Side-chain swaps in a nanobody against a DUF982 domain-containing protein

The target is a DUF982 domain-containing protein from Alphaproteobacteria: MTSNVTEADDSVWSSPVRVRVGYGFPETIHGPKEALEYLNWRWPVREGTYYLKALKECAACLQRKLPLERVRETFILASIEAKMLN

The starting nanobody, numbered sequentially along its chain, is: EVQLVESGGGLVQPGGSLRLSCAASGFTFSKYWMSWVRQAPGKGLEWIGRISSGGLTIYNPSLKSLVTISRDNSKNTLYLQMNSLRAEDTATYYCARVKFFVFDSGGILISMDYWGQGTTVTVSS

Structure prediction before any mutation:
């Protein structure tokens, strides 16, 4: 199996997703690139079915292998799983 | 031609605050993620943090409480606010333009393709 690398562009969802970590202010996530950064650096627990699915789907979306809005749905589910959806 | 020009450096006393600016030209600033990096005398590069085109910030955990990155896309300017400065924060501070790469695995690679000349901050009593 060979890992491929793609330069990510800054695609945005038709509607952003608002998330909150703990008692902080809500943050607005505009698309899969920001989501992937958030999943890698800001997520409270790096486990769970939707967390792992969101990681893979954000990457696939940035490589133009999945529809943008499908990935938004998975990111929302990951946010609910992590109790971060605002 | 891509240009990044840092400013706002200088001498500051311990405990003081300073705001650095990075003026960008030669590219569509609002479409790029940007980063701050510093280099203390005789040391290697230390990443401070980055900011997305939409304002999402990610920081080096060791510096998170000391710095705030912001941007003004209408002015093509990146900012670094530093507070409670210490002698160890003495460094040359650089802004850089970010390229973002993604692996099939969901892993990411951050690369900085254009850098400014740097602005020097000296923290001394």
């Amino acid at each position: 199996m060979t890992s491929n690398v793609t330069e990510a562009d800054d695609s945005v969802w038709s509607s952003p997703v608002r998330v909150r970590v703990g008692y902080g202010f809500p943050e607005t996530i505009h698309g899969p690139k920001e989501a992937l950064e958030y999943l890698n650096w800001r997520w409270p627990v790096r486990e769970g079915t939707y967390y792992l699915k969101a990681l893979k789907e954000c990457a696939a979306c940035l490589q133009r292998k999945l529809p943008l809005e499908r990935v938004r749905e998975t990111f929302i589910l990951a946010s609910i799983e992590a109790k971060m959806l605002n | 031609e891509v240009q990044l020009v840092e400013s706002g450096g200088g001498l500051v006393q311990p405990g003081g605050s300073l705001r650095l600016s990075c003026a960008a030209s030669g590219f569509t600033f609002s479409k790029y993620w940007m980063s701050w990096v510093r280099q203390a005398p005789g040391k290697g590069l230390e990443w401070i943090g980055r900011i997305s085109s939409g304002g999402l910030t990610i920081y080096n955990p060791s510096l998170k409480s000391l710095v705030t990155i912001s941007r003004d896309n209408s002015k093509n300017t990146l900012y670094l606010q530093m507070n409670s400065l210490r002698a160890e924060d003495t460094a040359t501070y650089y802004c850089a333009r970010v390229k973002f790469f993604v692996f099939d695995s969901g892993g990411i690679l951050i690369s900085m393709d254009y850098w400014g000349q740097g602005t020097t901050v000296t923290v001394s009593s």

All structures and changes in binding described here come from computation, not experiment.

The first mutant combines Leu56→Ile in CDR2 with Phe100→Ile in CDR3. Leu56 rests against the target's Ile29, Glu34 and Tyr38, while Phe100 touches target Ala8 and Lys33 and pairs with the Ala8 backbone. Predicted affinity is essentially unchanged, so the starting design remains the parent sequence, the best design so far. Both isoleucines keep these contacts and Ile56 adds target Glu27, suggesting that these sites tolerate another hydrophobic shape.

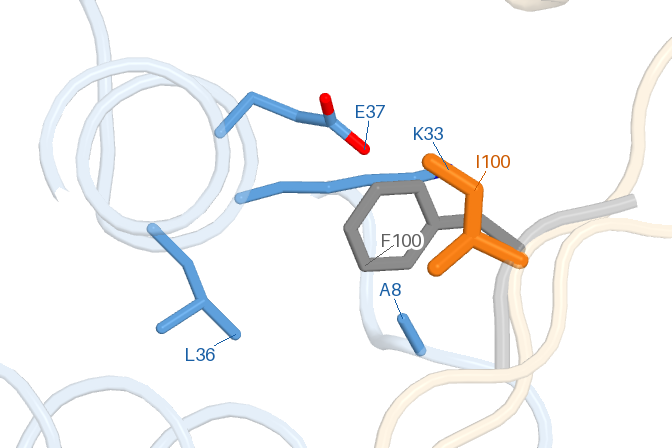
Phe100→Ile beside target Ala8, Lys33, Leu36 and Glu37, with the old side chain gray, the new one orange and target residues blue. Here and below, any dashes link polar atoms that lie close in one sampled model; the text goes by what most predictions agree on, which may be fewer bonds.

Ser53→Tyr and Ile108→Arg replace a serine that hydrogen-bonds to target Asp10 and an isoleucine that touches target Leu36. The pair is disfavored by the calculation. No reliable binding geometry emerges, though tyrosine may be too bulky for the serine's site, or arginine's charge may be ill suited to lie against a leucine.

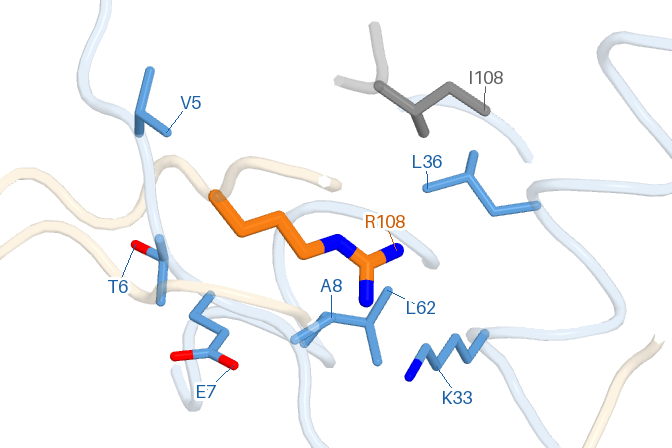
Ile108→Arg laid onto the parent's pose, near target Lys33, Leu36 and Leu62.

The next mutant carries Arg50→Val and Gly106→Val. Arg50 forms a salt bridge with target Glu37, and Gly106 only grazes target Leu36, Asn40, Leu55 and Ala59. The change is computed to be about neutral and is not kept. Neither valine makes a lasting contact, and the nanobody sits differently on the target, so the result says little about the salt bridge's value in the original arrangement.

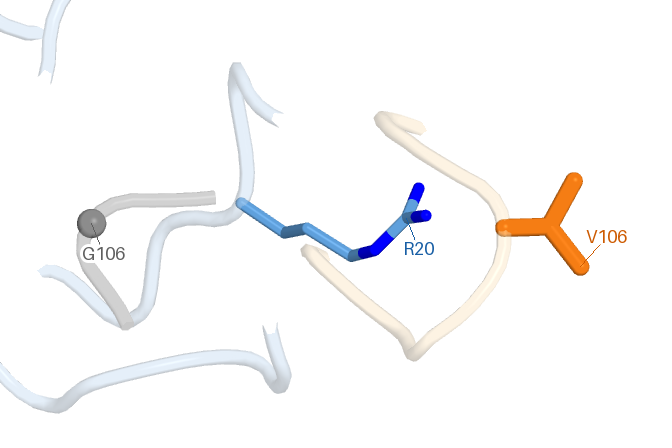
Gly106→Val with target Arg20, the parent laid onto the mutant's pose.

Trp33→Tyr alters a CDR1 residue that lies against Lys33, Glu34 and Glu37 on a target helix. Predicted affinity is lower. The mutant cannot be placed with confidence, but the smaller ring plausibly covers this stretch of helix less well than the broad indole does.

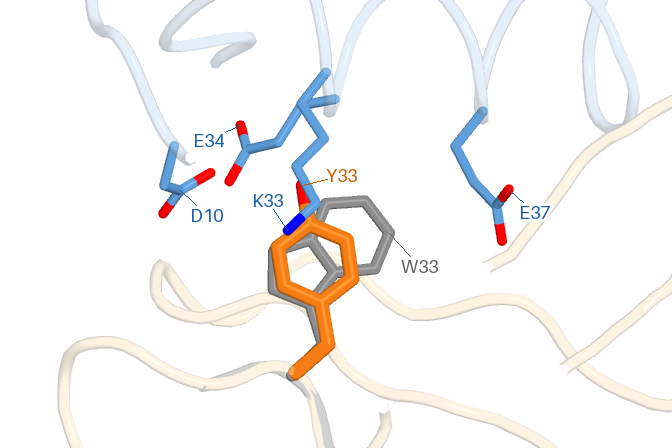
Trp33→Tyr laid onto the parent's pose, with target Asp10, Lys33, Glu34 and Glu37.

Phe100→Met is paired with Val102→Ser. Phe100 contacts target Ala8 and Lys33, while Val102 pairs with the backbone of target Thr6 and nestles among target Leu36, Ala59, Leu62 and Gln63. These swaps are computed to be unfavorable, and the complex has no well-defined structure. A polar serine probably suits the valine's largely nonpolar surroundings poorly, although methionine may share the blame.

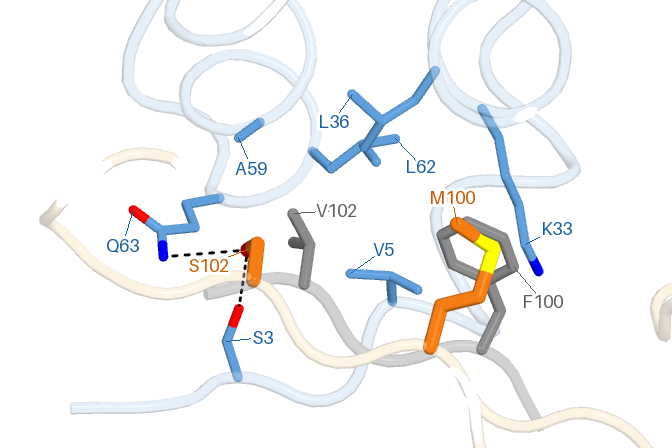
Val102→Ser and Phe100→Met, with target Lys33, Leu36, Ala59, Leu62 and Gln63.

Trp33→Gln, Thr57→Ser and Ile58→His all fall on the side facing the target's Lys33 to Arg42 helix. There Trp33 covers Lys33, Glu34 and Glu37, the Thr57 backbone hydrogen-bonds to Arg42, and Ile58 touches Glu37, Trp41 and Arg42. The calculation disfavors this mutant and gives it no dependable pose. Loss of hydrophobic cover over the helix is a possible cause, but the three effects cannot be separated.

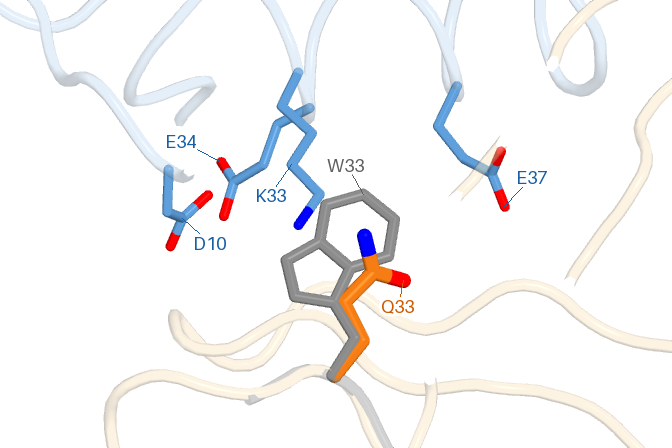
Trp33→Gln superimposed on the parent's pose, beside target Lys33, Glu34 and Glu37.

Ile58→Val shortens the side chain touching target Glu37, Trp41 and Arg42, and Phe101→Thr removes a ring lying along the target strand at Val5, Thr6 and Glu7. Predicted affinity is higher, and this mutant becomes the parent sequence. Val58 only brushes Glu37 and Arg42, and Thr101 retains just Val5. In CDR1, however, Lys31 now meets target Ala8 and the Asp9 backbone, and Tyr32 meets target Glu7. Since the swapped residues themselves lose contacts, the gain may reflect this resettling.

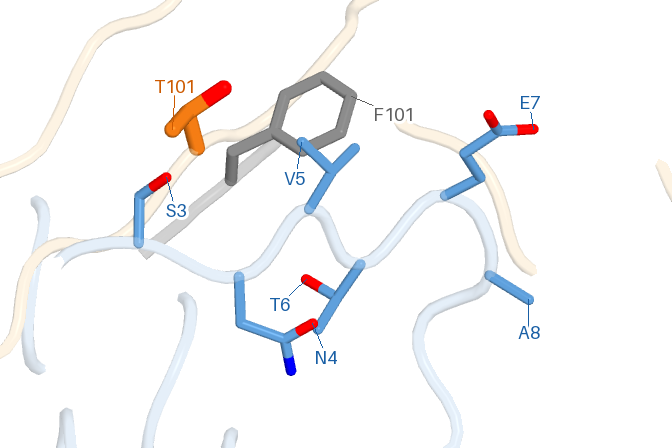
Phe101→Thr alongside target residues Ser3 to Ala8.

Arg50→His and Val102→Asn are made in this new parent, where Arg50 still bridges to target Glu37 and Val102 contacts target Asn4, Leu36, Ala59 and Leu62. The combination is strongly disfavored by the calculation. With no trustworthy pose, the reasons are conjecture: histidine is shorter than arginine and mostly uncharged, and asparagine brings an amide to a hydrophobic patch.

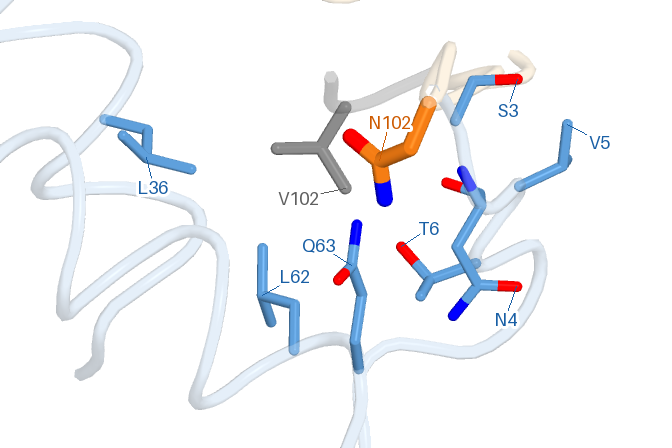
Val102→Asn laid onto the parent's pose, among target Asn4, Leu36, Leu62 and Gln63.

Val58→Ile restores the starting residue where valine lightly touches target Glu37 and Arg42. The swap is computed to be unfavorable, so valine stays. Isoleucine sits more firmly against both residues, but contacts disappear elsewhere, including that of binder Lys31 with target Ala8 and a salt bridge from binder Arg97 to target Glu7. With Thr101 present, closer packing here may come at the expense of the fit along the target strand.

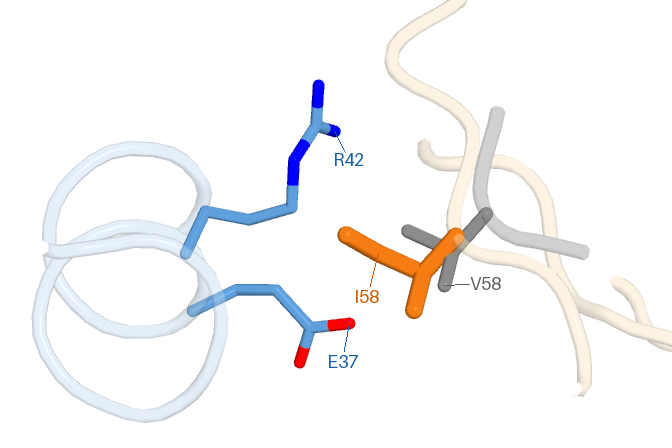
Val58→Ile next to target Glu37 and Arg42.

Thr101→Phe, Phe103→Ser and Ile108→Tyr change CDR3 together. Thr101 touches target Val5, Phe103 touches target Ser3, and Ile108 lies against target Leu36, Glu37, Asn40 and Trp41. The mutant is favored by the calculation and is carried forward as the parent sequence. Phe101 again spans target Val5 to Glu7, Ser103 makes only glancing contact, and the recently gained CDR1 contacts are lost. Tyr108 still rests on Leu36 and Asn40 while hydrogen-bonding to Glu37 and Trp41. A ring with a hydroxyl seems suited to this partly polar helix face, though no single swap can be credited.

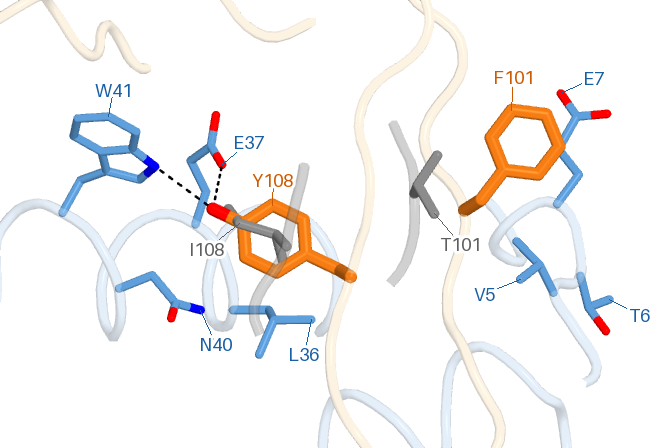
Ile108→Tyr and Thr101→Phe, with target Val5 to Glu7, Leu36, Glu37, Asn40 and Trp41.

Ser52→Lys, Val102→His and Tyr108→Gln follow. Ser52 hydrogen-bonds to target Glu34, Val102 pairs with target Thr6 and touches Leu62 and Gln63, and Tyr108 makes the helix contacts just described. Predicted affinity is much lower, and no convincing complex is found. Lysine and histidine may crowd sites that held small residues, while glutamine lacks the tyrosine's flat packing surface.

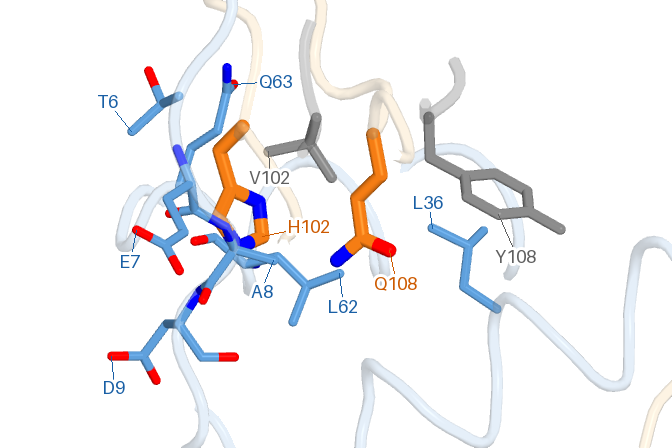
Val102→His and Tyr108→Gln laid onto the parent's pose, with target Thr6, Leu36, Leu62 and Gln63.

Val58→Phe places a ring where valine now touches target Glu37 and Trp41. This swap is computed to be favorable and joins the parent sequence. Phe58 keeps both contacts and extends to target Tyr38 and Arg42, while binder Tyr108 gains a hydrogen bond to target Asn40. Because isoleucine fared worse than valine earlier, albeit in a different background, the benefit probably comes less from bulk than from a flat ring fitting among aromatic and arginine side chains.

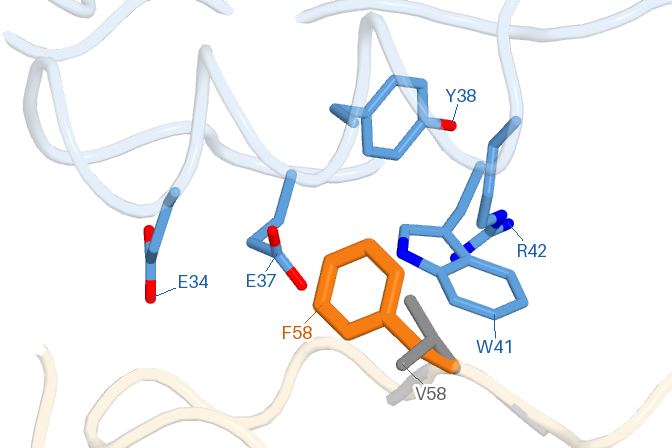
Val58→Phe amid target Glu34, Glu37, Tyr38, Trp41 and Arg42.

Phe58→Leu exchanges that ring in a mutant that also carries Lys99→Ile and Phe100→Leu. Lys99 forms a salt bridge with target Glu7, and Phe100 pairs with the target Ala8 backbone while touching Lys33 and Glu37. The calculation disfavors the trio by a wide margin. Leu58 no longer reaches target Tyr38, Ile99 touches target Thr6 with no salt bridge, and Leu100 pairs with target Val5 as the pose shifts. Binder Phe101 also loses Val5 and Thr6, so a slip of CDR3 along the strand may account for part of the penalty.

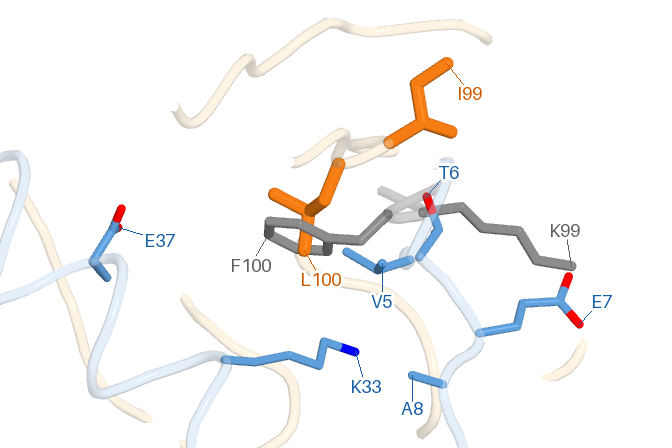
Phe100→Leu and Lys99→Ile, with target Val5 to Ala8, Lys33 and Glu37.

Trp33→Tyr and Phe100→Leu shrink two residues that both lie against target Lys33 and Glu37, with Trp33 also covering Glu34. For this pair, predicted affinity is lower. Tyr33 keeps Lys33 and Glu37 but trades packing on Glu34 for a hydrogen bond to its backbone. Leu100 holds its pairing with target Ala8 and loses Lys33. Thinner coverage of the helix is a likely reason, consistent with the result for Trp33→Tyr alone.

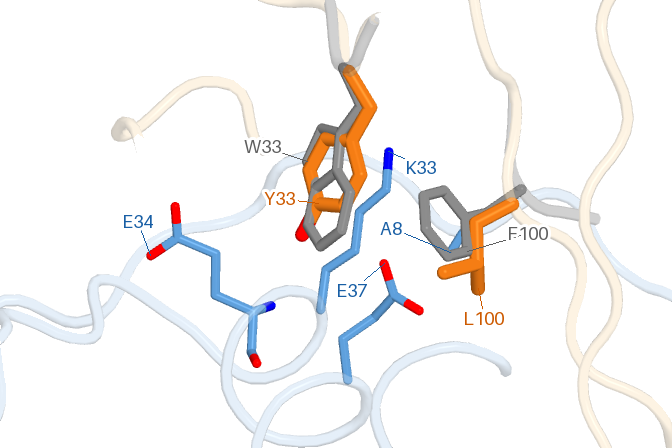
Phe100→Leu and Trp33→Tyr near target Ala8, Lys33, Glu34 and Glu37.

Lys99→Tyr and Val102→Ser replace the salt-bridge partner of target Glu7 and the valine that contacts target Thr6, Ala8, Leu62 and Gln63. The mutant is computed to be highly unfavorable, and its placement is uncertain. Losing a charge pair and a nonpolar contact together may loosen the hold of CDR3 on the target strand.

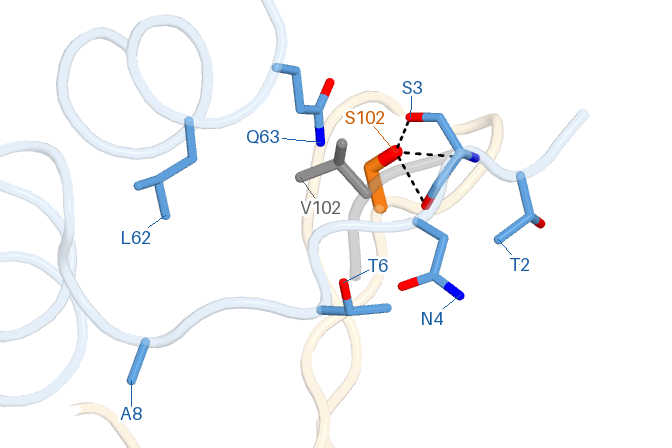
Val102→Ser with target Thr6, Ala8, Leu62 and Gln63.

Phe58→Leu is combined with Val98→Glu and Ser105→Asp. Phe58 contacts target Glu37, Tyr38, Trp41 and Arg42, whereas Val98 and Ser105 have no persistent partner on the target. Predicted affinity is far lower. Leu58 keeps only Glu37 and Trp41, and neither new acid engages the target. The missing ring may matter, as may added negative charge facing an acidic surface or an altered CDR3 shape, but the contacts do not distinguish these possibilities.

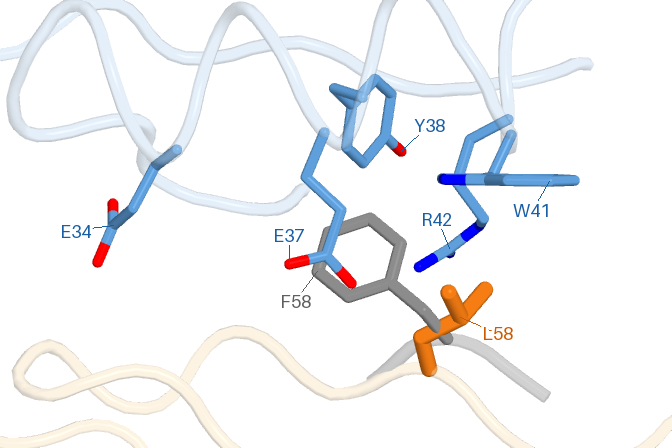
Phe58→Leu beside target Glu37, Tyr38, Trp41 and Arg42.

The best design overall is the parent sequence produced by Val58→Phe, which differs from the start by Ile58→Phe, Phe103→Ser and Ile108→Tyr. Its predicted affinity is much higher than that of the start, and its interface is modelled with moderate confidence.

Its sequence is: EVQLVESGGGLVQPGGSLRLSCAASGFTFSKYWMSWVRQAPGKGLEWIGRISSGGLTFYNPSLKSLVTISRDNSKNTLYLQMNSLRAEDTATYYCARVKFFVSDSGGYLISMDYWGQGTTVTVSS

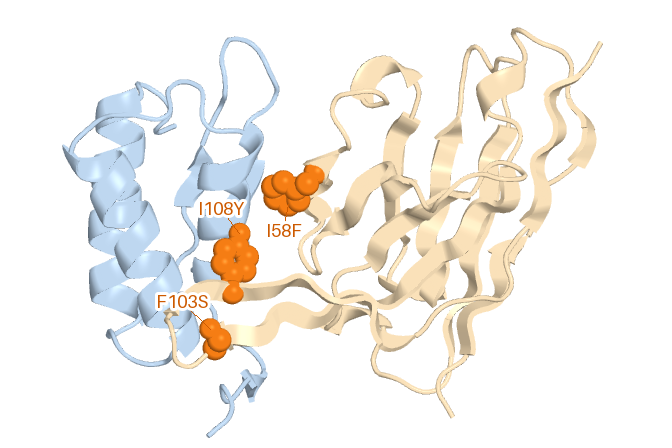
The whole final complex, with the target pale blue, the binder pale orange and the side chains that differ from the start as orange spheres.

The predictions favor a binder that covers the target's Lys33 to Arg42 helix with aromatic side chains. Tryptophan at binder position 33 and phenylalanine at 58 have the clearest support, each from a single swap. Phe100 and the hydrogen-bonding Tyr108 extend this cover, although their evidence comes from combined swaps, and isoleucine appears tolerated at 100, as it does at 56. Beside these rings, binder Arg50 and Ser52 supply polar partners for target Glu37 and Glu34.

Along the target's Asn4 to Ala8 segment, the predictions favor a CDR3 that pairs backbone to backbone through positions 100, 102 and 104, with a positive Lys99 facing target Glu7 and a small hydrophobic Val102 beside target Leu62. Phe101 lies along this segment in the best design, but a ring at 101 or 103 is not required for a predicted gain. The changes to avoid are smaller residues at 33 and, on the evidence of combined swaps only, polar residues at 102, leucine in place of Phe58, loss of the charge at 99 and added acids in CDR3.